Side-chain substitutions in a nanobody designed against a Hyphomicrobiales histidine kinase

The starting design is a nanobody that rests its CDR2 and CDR3 loops on a largely helical surface of a histidine kinase from Hyphomicrobiales. All structures and effects described here are predicted, and none comes from a measurement.

Target, possibly a single domain of the kinase: MIEPDRVEHAPPTSAPDVSKSGELISVPERDLLCALSYVHLACGQSAQSLALLRIAAREHSQDVDLLRILAYTLISEGLGDEALDVLDRLDVLDAQPSSRVPLTLLRSHALRQAGRMTEAREVFQRYVSLRGSAALVNQQ

Starting binder: EVQLVESGGGLVQPGRSLTLSCAASGFSISSYVVGWYRQAPGKQRELVAAINGRITVSADSVKGRFTISRDNAKNSIYLQMNSLRPEDTALYYCAARERFSISNYWGQGTQVTVSS

Here is the predicted structure of the unmutated complex.
């Protein structure tokens, strides 16, 4: 799954797009996530998917694409503390400049789930700043 | 001004060891994600090892042979390379990134050549 269909960035296959408003679900992300949430909410399939992602991450513990999906899925399941552990590893492993903005947003959501609200707001402010910087870098 | 200056590269025989050093200035390495990358001729630059706080990672190809470390007092990052192989031949770069920054700062690189 993950290796044959290499995810160029963490969010689109099983992860949200970067939210413009700082919410986990933005309007564009909501449209994508409606399709994914249909599968996710229908039967607890996301919990089974998470179990498989955890096993795969043990087998491929430094696979950046896999860890991005795992972090997103953990946040989708409300497991912010575990997601923060994965995001800490991604800080070191993920060298892609294009990942900085979405990973910072995911961290703010994970901090919120962990009850660390002051930190979540600070990280969200960094995300907003990074979005401005990313726009200047010229995505094409 | 942020600067990263690598040193310690050279020509060595297979099986030997080298230590690369990277002196950082203009920032404190304790608050940055810092690491070593390498680029062999005709290949893309790849991560060798990196450190952030107490978390370290290394590429599978060097795991068990290379160890990254840092000395916050000297503001320096090190790569201990043991059991060197010809395939480790590359230009080695020190890199640093502030957490939540988009881009790395890069050093000039230091050449490591492993050959008989």
């Amino acid at each position: 799954m993950i290796e044959p269909d290499r995810v160029e960035h963490a969010p689109p296959t099983s992860a949200p797009d970067v939210s413009k408003s700082g919410e986990l679900i933005s309007v564009p992300e909501r449209d994508l996530l409606c399709a994914l949430s249909y599968v996710h909410l229908a039967c607890g399939q996301s919990a089974q998917s998470l179990a498989l992602l955890r096993i795969a991450a043990r087998e491929h513990s430094q696979d950046v694409d896999l860890l991005r999906i795992l972090a997103y899925t953990l946040i989708s399941e409300g497991l912010g503390d575990e997601a923060l552990d994965v995001l800490d590893r991604l800080d070191v492993l993920d060298a892609q400049p294009s990942s900085r903005v979405p990973l910072t947003l995911l961290r703010s959501h994970a901090l919120r789930q962990a009850g660390r609200m002051t930190e979540a707001r600070e990280v969200f402010q960094r995300y907003v700043s990074l979005r401005g910087s990313a726009a200047l870098v010229n995505q094409q | 001004e942020v600067q990263l200056v690598e040193s310690g590269g050279g020509l060595v025989q297979p099986g030997r060891s080298l230590t690369l050093s990277c002196a950082a200035s203009g920032f404190s390495i304790s608050s940055y994600v810092v690491g070593w990358y390498r680029q062999a001729p005709g290949k893309q630059r790849e991560l060798v090892a990196a450190i952030n706080g107490r978390i370290t990672v290394s590429a599978d190809s060097v795991k068990g042979r290379f160890t990254i470390s840092r000395d916050n007092a000297k503001n320096s990052i090190y790569l201990q390379m043991n059991s060197l192989r010809p395939e480790d031949t590359a230009l080695y770069y020190c890199a640093a990134r502030e957490r939540f920054s988009i881009s790395n700062y890069w050093g000039q690189g230091t050449q490591v050549t492993v050959s008989s």

Numbering is sequential along each chain and follows no antibody scheme. In CDR2, Ile55 and Val57 flank target Val92, while Ser58 and framework Asp60 hydrogen-bond to target Gln62. In CDR3, Arg97 lies against target Arg100, and Arg99 forms salt bridges with target Asp88 and Asp91. Binder Phe100 meets target Thr104, Arg107 and Arg126, and binder Ile102 meets target Pro97, Leu130, Ser133 and Ala134. Each variant is made from, and compared with, the best design so far, called the template.

As far as predicted binding goes, Val33Lys/Phe100Met is strongly detrimental. Binder Val33 only grazes target Asp91 and Val92, whereas the Phe100 ring is well seated. The variant cannot be placed reliably on the target, and the effect of the added charge cannot be separated from that of the lost ring.

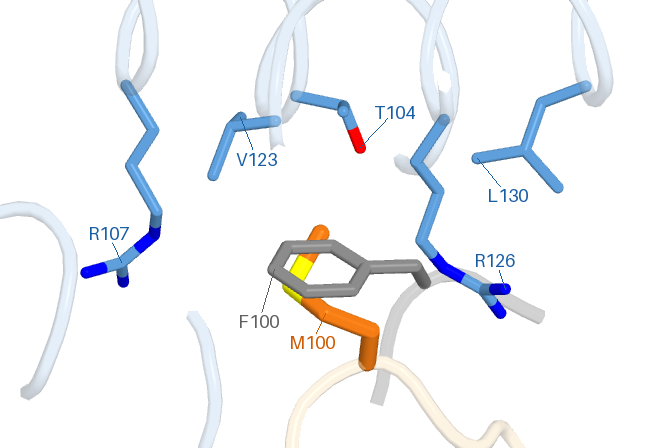
Phe100Met near target Thr104, Arg107 and Arg126, with the old side chain gray, the new one orange and target residues blue. The close-ups each come from a single predicted structure, whose polar contacts are dashed; a bond that most other predictions lack is treated as absent in the text.

Val34Met/Arg97Tyr is predicted to help binding greatly and becomes the template. Binder position 34 has no stable target contact with either side chain. Tyr97 keeps the hydrogen bond to the backbone of target Asp91, adds one to that of Val92, and lies against target Ala95 and Arg100. The binder's Ser101 backbone also gains a bond to target Arg100, although Asp60 releases target Gln62. Relief of repulsion between two arginines is a plausible cause, but neither substitution is tested alone.

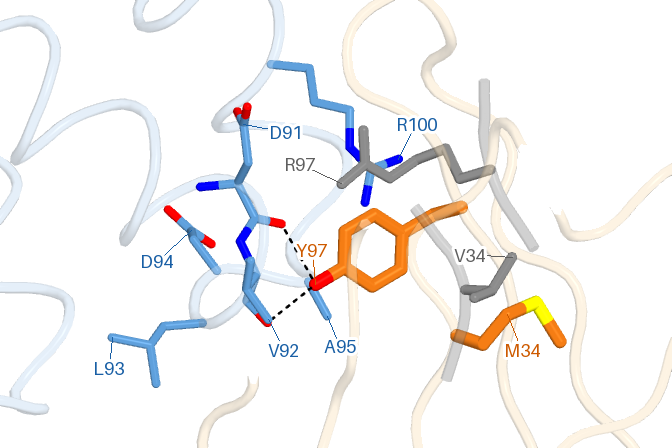
Arg97Tyr and Val34Met, with target Asp91, Val92, Ala95 and Arg100.

Ser101Ile/Asn104Asp is modelled as probably a much worse binder. In the template, the Ser101 backbone and Asn104 both hydrogen-bond to target Arg100, and Asn104 also bonds to the backbone of target Ala95. A bulky, branched isoleucine or a new charge might disturb this network, but no dependable pose is available to show how.

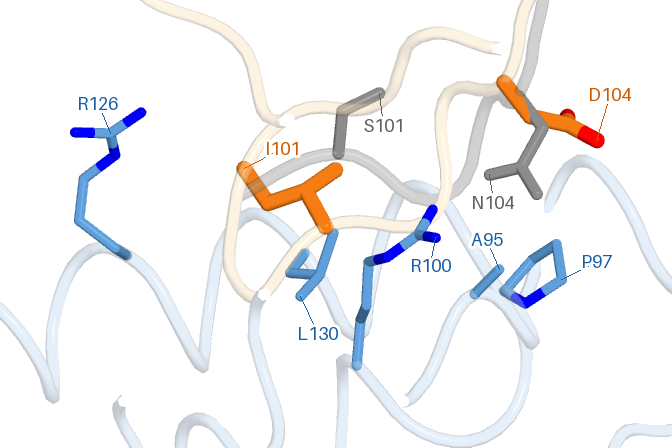
Asn104Asp and Ser101Ile laid onto the template's pose, near target Ala95, Pro97 and Arg100.

In the model, Val57Asp/Phe100Gly renders the binder far less sticky toward the target. Binder Val57 ordinarily covers target Val92 and Leu93, and Phe100 covers target Thr104, Val123 and Arg126. The variant finds no convincing placement, perhaps because two separate nonpolar contacts are removed together.

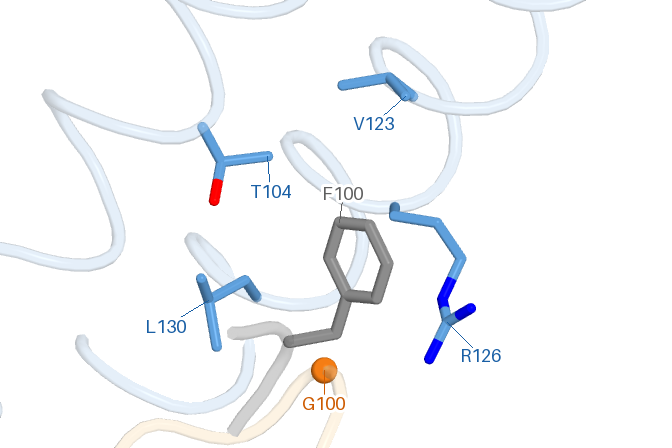
Phe100Gly laid onto the template's pose, near target Thr104, Val123 and Arg126.

Val57Trp/Arg99Ala seems to diminish predicted affinity sharply. Alanine cannot supply the salt bridges from binder Arg99 to target Asp88 and Asp91, and tryptophan may be too large for the valine's place beside target Val92 and Leu93. The variant's binding mode is unresolved, so either could be responsible.

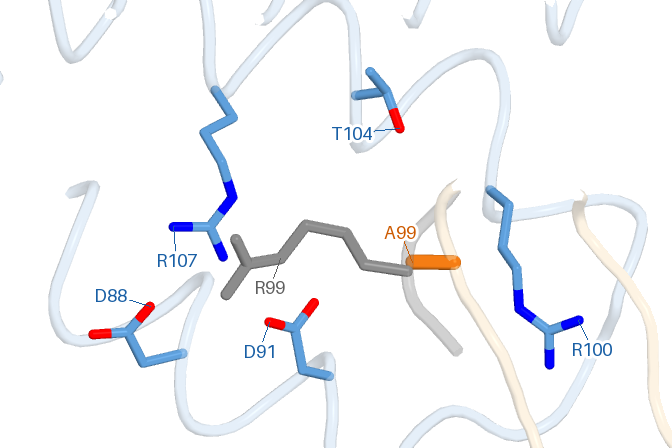
Arg99Ala laid onto the template's pose, near target Asp88, Asp91 and Arg107.

The Val33Asn variant is expected to bind more strongly than the template and replaces it. Where valine only contacts target Val92, asparagine lies against both Asp91 and Val92 and hydrogen-bonds to the Asp91 backbone. Binder Tyr97 gives up its own bond to that backbone, while the Arg99 backbone gains one to target Thr104. A short amide appears to suit this site by adding a polar contact without sacrificing packing.

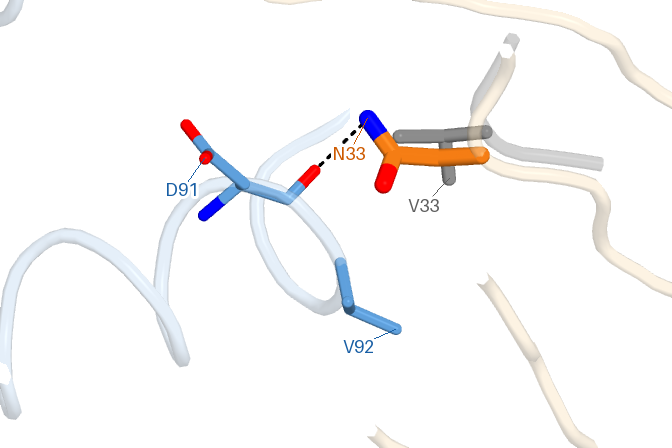
Val33Asn beside target Asp91 and Val92.

For computed binding, Tyr97Trp/Ile102Gly is detrimental. The binder adopts a different pose, in which Trp97 still bonds to the backbone of target Val92 but lacks the tyrosine's packing against Val92 and Ala95. Binder Gly102 makes a main-chain hydrogen bond with target Ala95, in place of the isoleucine's broad contact with target Arg100, Leu130, Ser133, Ala134 and Val137. Lost packing at either position could explain the decline.

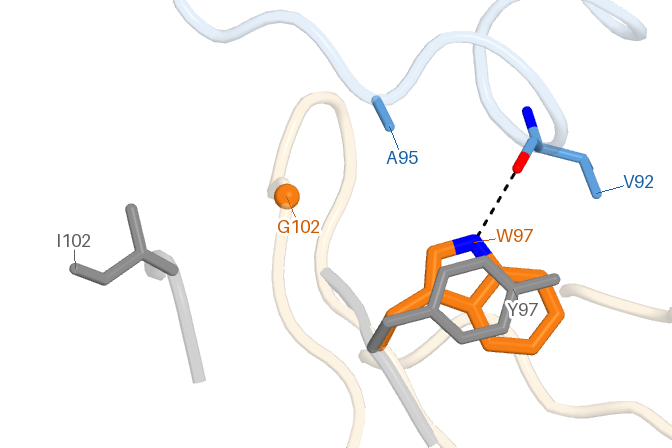
Ile102Gly and Tyr97Trp, with the template laid onto the new pose near target Val92 and Ala95.

Ile51Asp/Arg99Asn is predicted to hurt binding badly. Binder residue 51 remains at the fringe of target Val92. Asn99 hydrogen-bonds to target Asp91, but being short and neutral it forms neither of the arginine's salt bridges, and binder Asn33 loses its packing as well. The missing charge pairs are a likely cause, although aspartate at the normally inward-facing position 51 may also be costly.

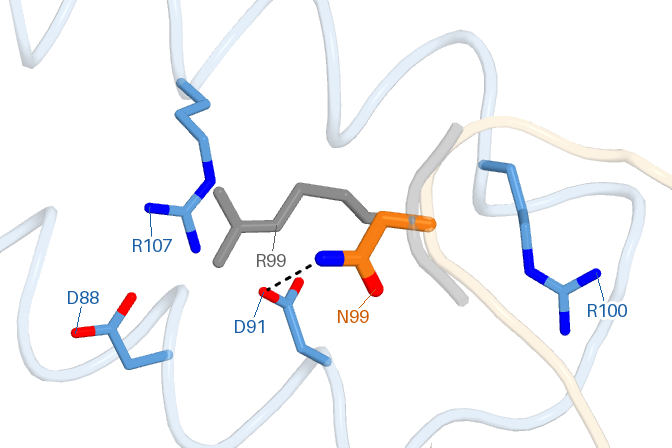
Arg99Asn near target Asp88, Asp91 and Arg107.

Ser58Ile/Asn104Tyr is, by prediction, probably a far poorer binder. The bond from binder position 58 to target Gln62 survives, as it uses the backbone. Tyr104 spreads over target Ala95, Gln96 and Pro97 and bonds to the Gln96 backbone, but the asparagine's bonds to target Ala95 and Arg100 disappear. Binder Asn33 and Tyr97 also lose their packing against target Val92, suggesting that the new contacts come at the expense of the existing fit.

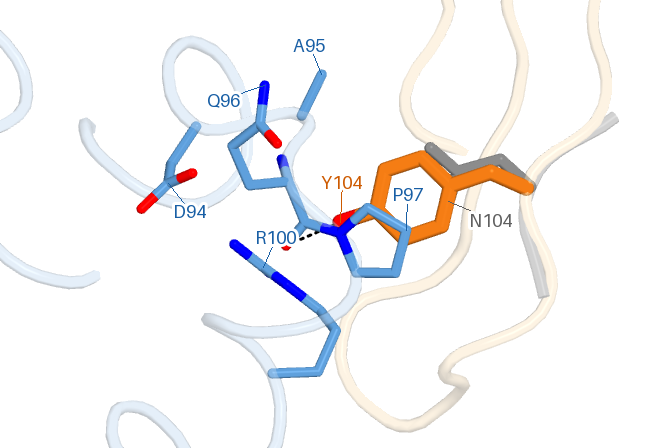
Asn104Tyr near target Ala95, Gln96, Pro97 and Arg100.

Arg99Ile leaves the modelled binder much less sticky toward the target. Isoleucine still touches target Asp91, but the salt bridges to Asp88 and Asp91, the contact with Arg107 and the backbone bond to Thr104 are gone. This single substitution isolates the value of binder Arg99. Its long, positively charged side chain apparently gains more from the two target aspartates than it pays for lying near target Arg107.

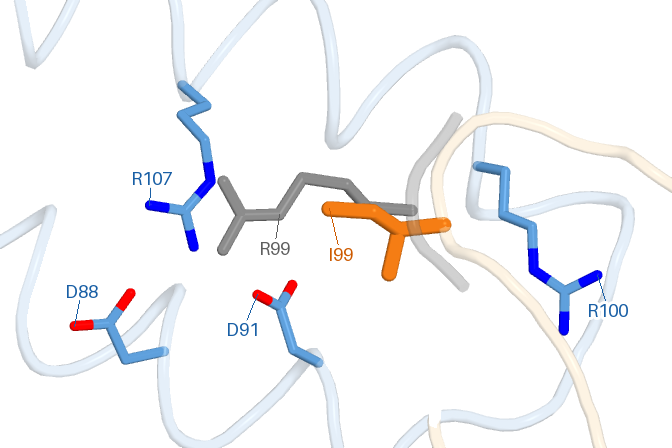
Arg99Ile near target Asp88, Asp91 and Arg107.

Asn33His/Phe100Asp seems to reduce computed affinity greatly. Binder His33 touches target Asp91 without the backbone hydrogen bond or the Val92 contact. Binder Asp100 scarcely reaches target Arg126 and Leu130, and forms no salt bridge despite the nearby arginine. That patch may favor a broad ring over a small opposite charge, though both substitutions remove contacts.

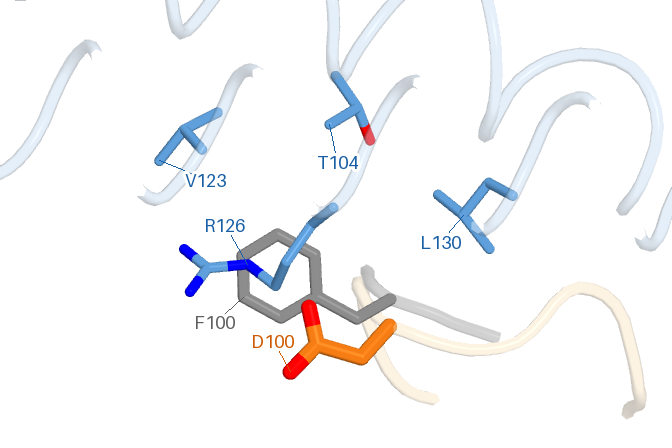
Phe100Asp near target Thr104, Val123, Arg126 and Leu130.

The Val57Asp variant is expected to bind far less strongly than the template. Aspartate gains a hydrogen bond to target Gln62 and a salt bridge to target Arg89, and still touches Leu93. However, it leaves target Val92, and binder Arg54 loses its salt bridge to target Asp88. The new polar contacts presumably fail to repay these losses and the cost of stripping water from a carboxylate beside a nonpolar patch.

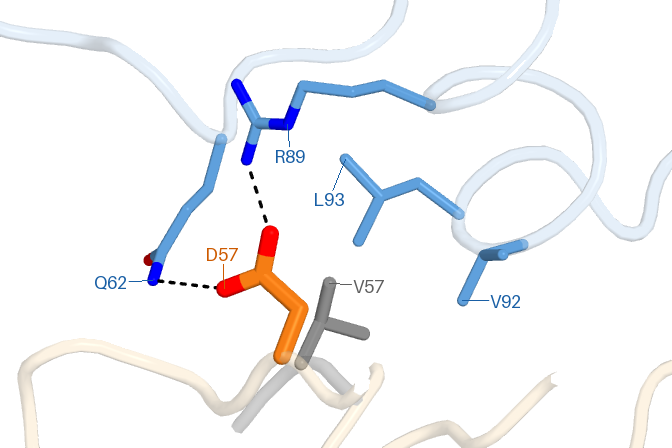
Val57Asp among target Gln62, Arg89, Val92 and Leu93.

As far as predicted binding goes, Phe100Tyr/Asn104Asp is neutral, and the template is retained. Binder Tyr100 keeps a ring against target Thr104 and Arg126 but no longer meets Val123. Binder Asp104 exchanges the asparagine's hydrogen bonds for a salt bridge with target Arg100. Tolerance of this pair hints that Ser101Ile was the more damaging part of Ser101Ile/Asn104Asp, although the backgrounds differ.

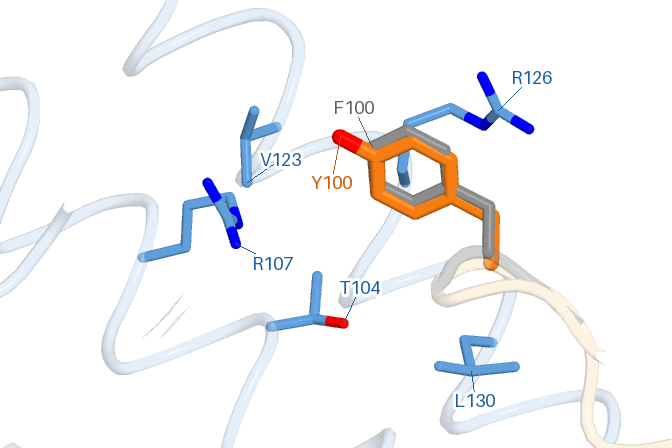
Phe100Tyr near target Thr104, Val123 and Arg126.

Ser58Tyr makes no appreciable difference to modelled binding and is not carried forward. Both residues hydrogen-bond to target Gln62 through the binder's backbone, and the ring adds no contact, which probably explains the indifference to size.

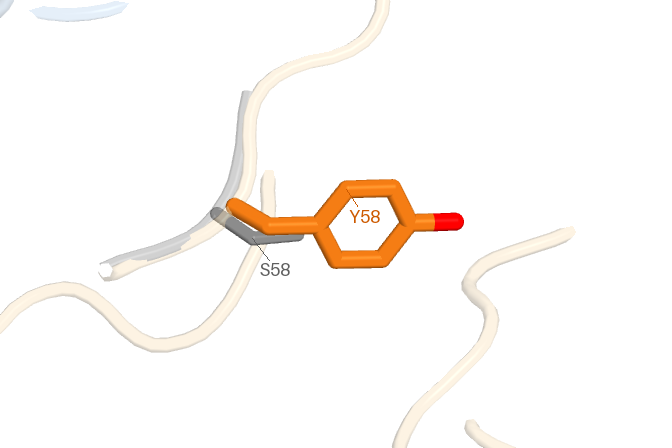
Ser58Tyr, with no target residue close enough to be drawn.

Ile51Met is computed to be probably a neutral change, so the template stands. Either side chain only brushes target Val92, and exchanging one nonpolar residue for another of similar size leaves the contacts as they were.

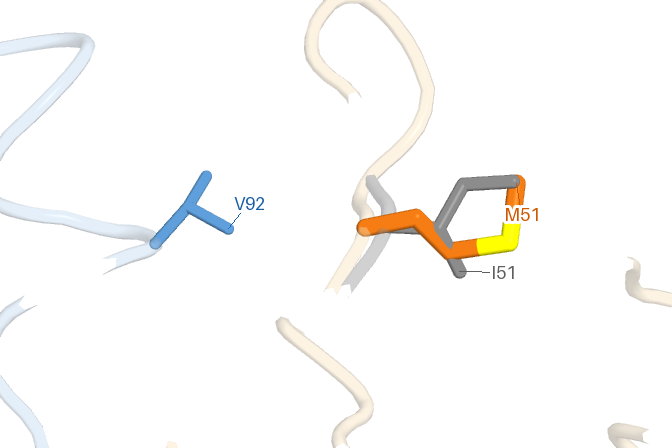
Ile51Met near target Val92.

In the model, Asn33Gln renders the binder less sticky toward the target. Glutamine still touches target Asp91 but loses the bond to its backbone and the contact with Val92, while binder Ile102 comes away from target Arg100. The amide is the same, so the extra methylene probably carries it out of hydrogen-bonding position.

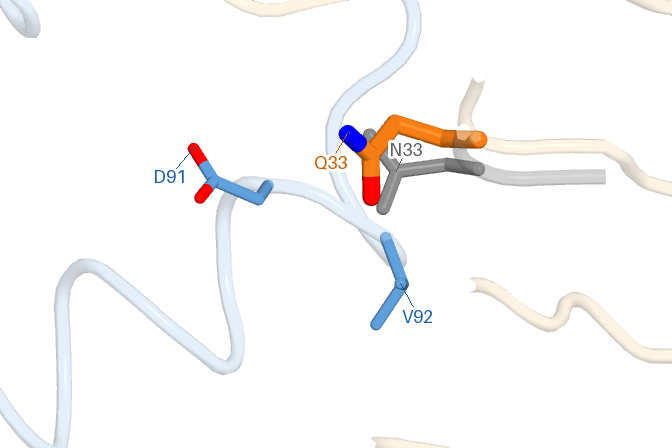
Asn33Gln beside target Asp91 and Val92.

Asn33Thr/Val57Asn seems to lower predicted affinity by a wide margin. Binder Thr33 preserves the bond to the target Asp91 backbone but not the asparagine's packing. Binder Asn57 bonds to target Gln62 and touches Leu93 while leaving Val92, and the salt bridge from binder Arg54 to target Asp88 is again lost. The resemblance to Val57Asp suggests that even uncharged polarity is unwelcome at position 57, though Thr33 may contribute.

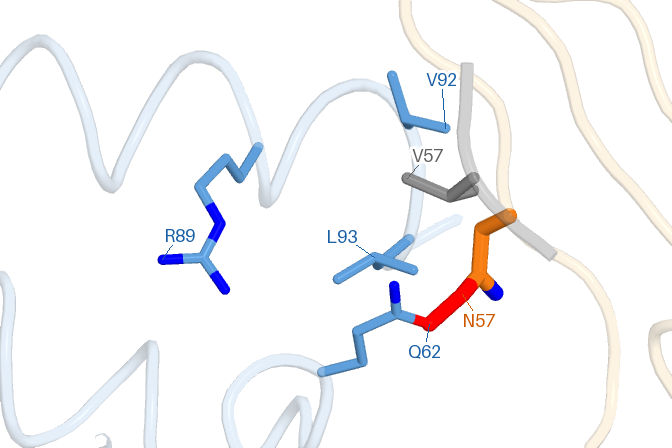
Val57Asn among target Gln62, Arg89, Val92 and Leu93.

The best design overall is Val33Asn/Val34Met/Arg97Tyr, which has a confidently modelled interface and is predicted to bind far better than the starting design.

Its sequence is: EVQLVESGGGLVQPGRSLTLSCAASGFSISSYNMGWYRQAPGKQRELVAAINGRITVSADSVKGRFTISRDNAKNSIYLQMNSLRPEDTALYYCAAYERFSISNYWGQGTQVTVSS

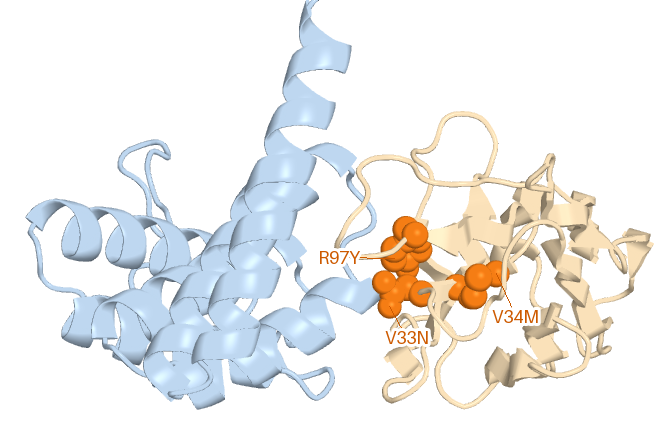
The final complex, with the target pale blue, the binder pale orange and the side chains changed by Val33Asn/Val34Met/Arg97Tyr as orange spheres.

The predictions favor a binder that fits closely around the target stretch from Asp88 to Ala95. Binder position 99 needs the reach and positive charge of arginine to pair with target Asp88 and Asp91. Position 33 does best with asparagine, which both packs and bonds to the target backbone, and position 57 with a compact nonpolar valine against target Val92 and Leu93. Single substitutions support each of these preferences. Binder Arg54 and Ile55 complete the contact around target Asp88.

Paired substitutions give less direct support for tyrosine at binder position 97, accompanied by Met34, for an aromatic ring at 100, and for a nonpolar side chain at 102 against the target helix from Leu130 to Val137. Target Arg100 appears well served by binder Ser101 and by asparagine or aspartate at 104. Binder positions 51 and 58 accept methionine and tyrosine, respectively, without benefit. The predictions disfavor removing Arg99, lengthening residue 33, making residue 57 polar, or trimming the nonpolar CDR3 side chains, and new polar contacts appear to be poor compensation for lost packing around target Val92.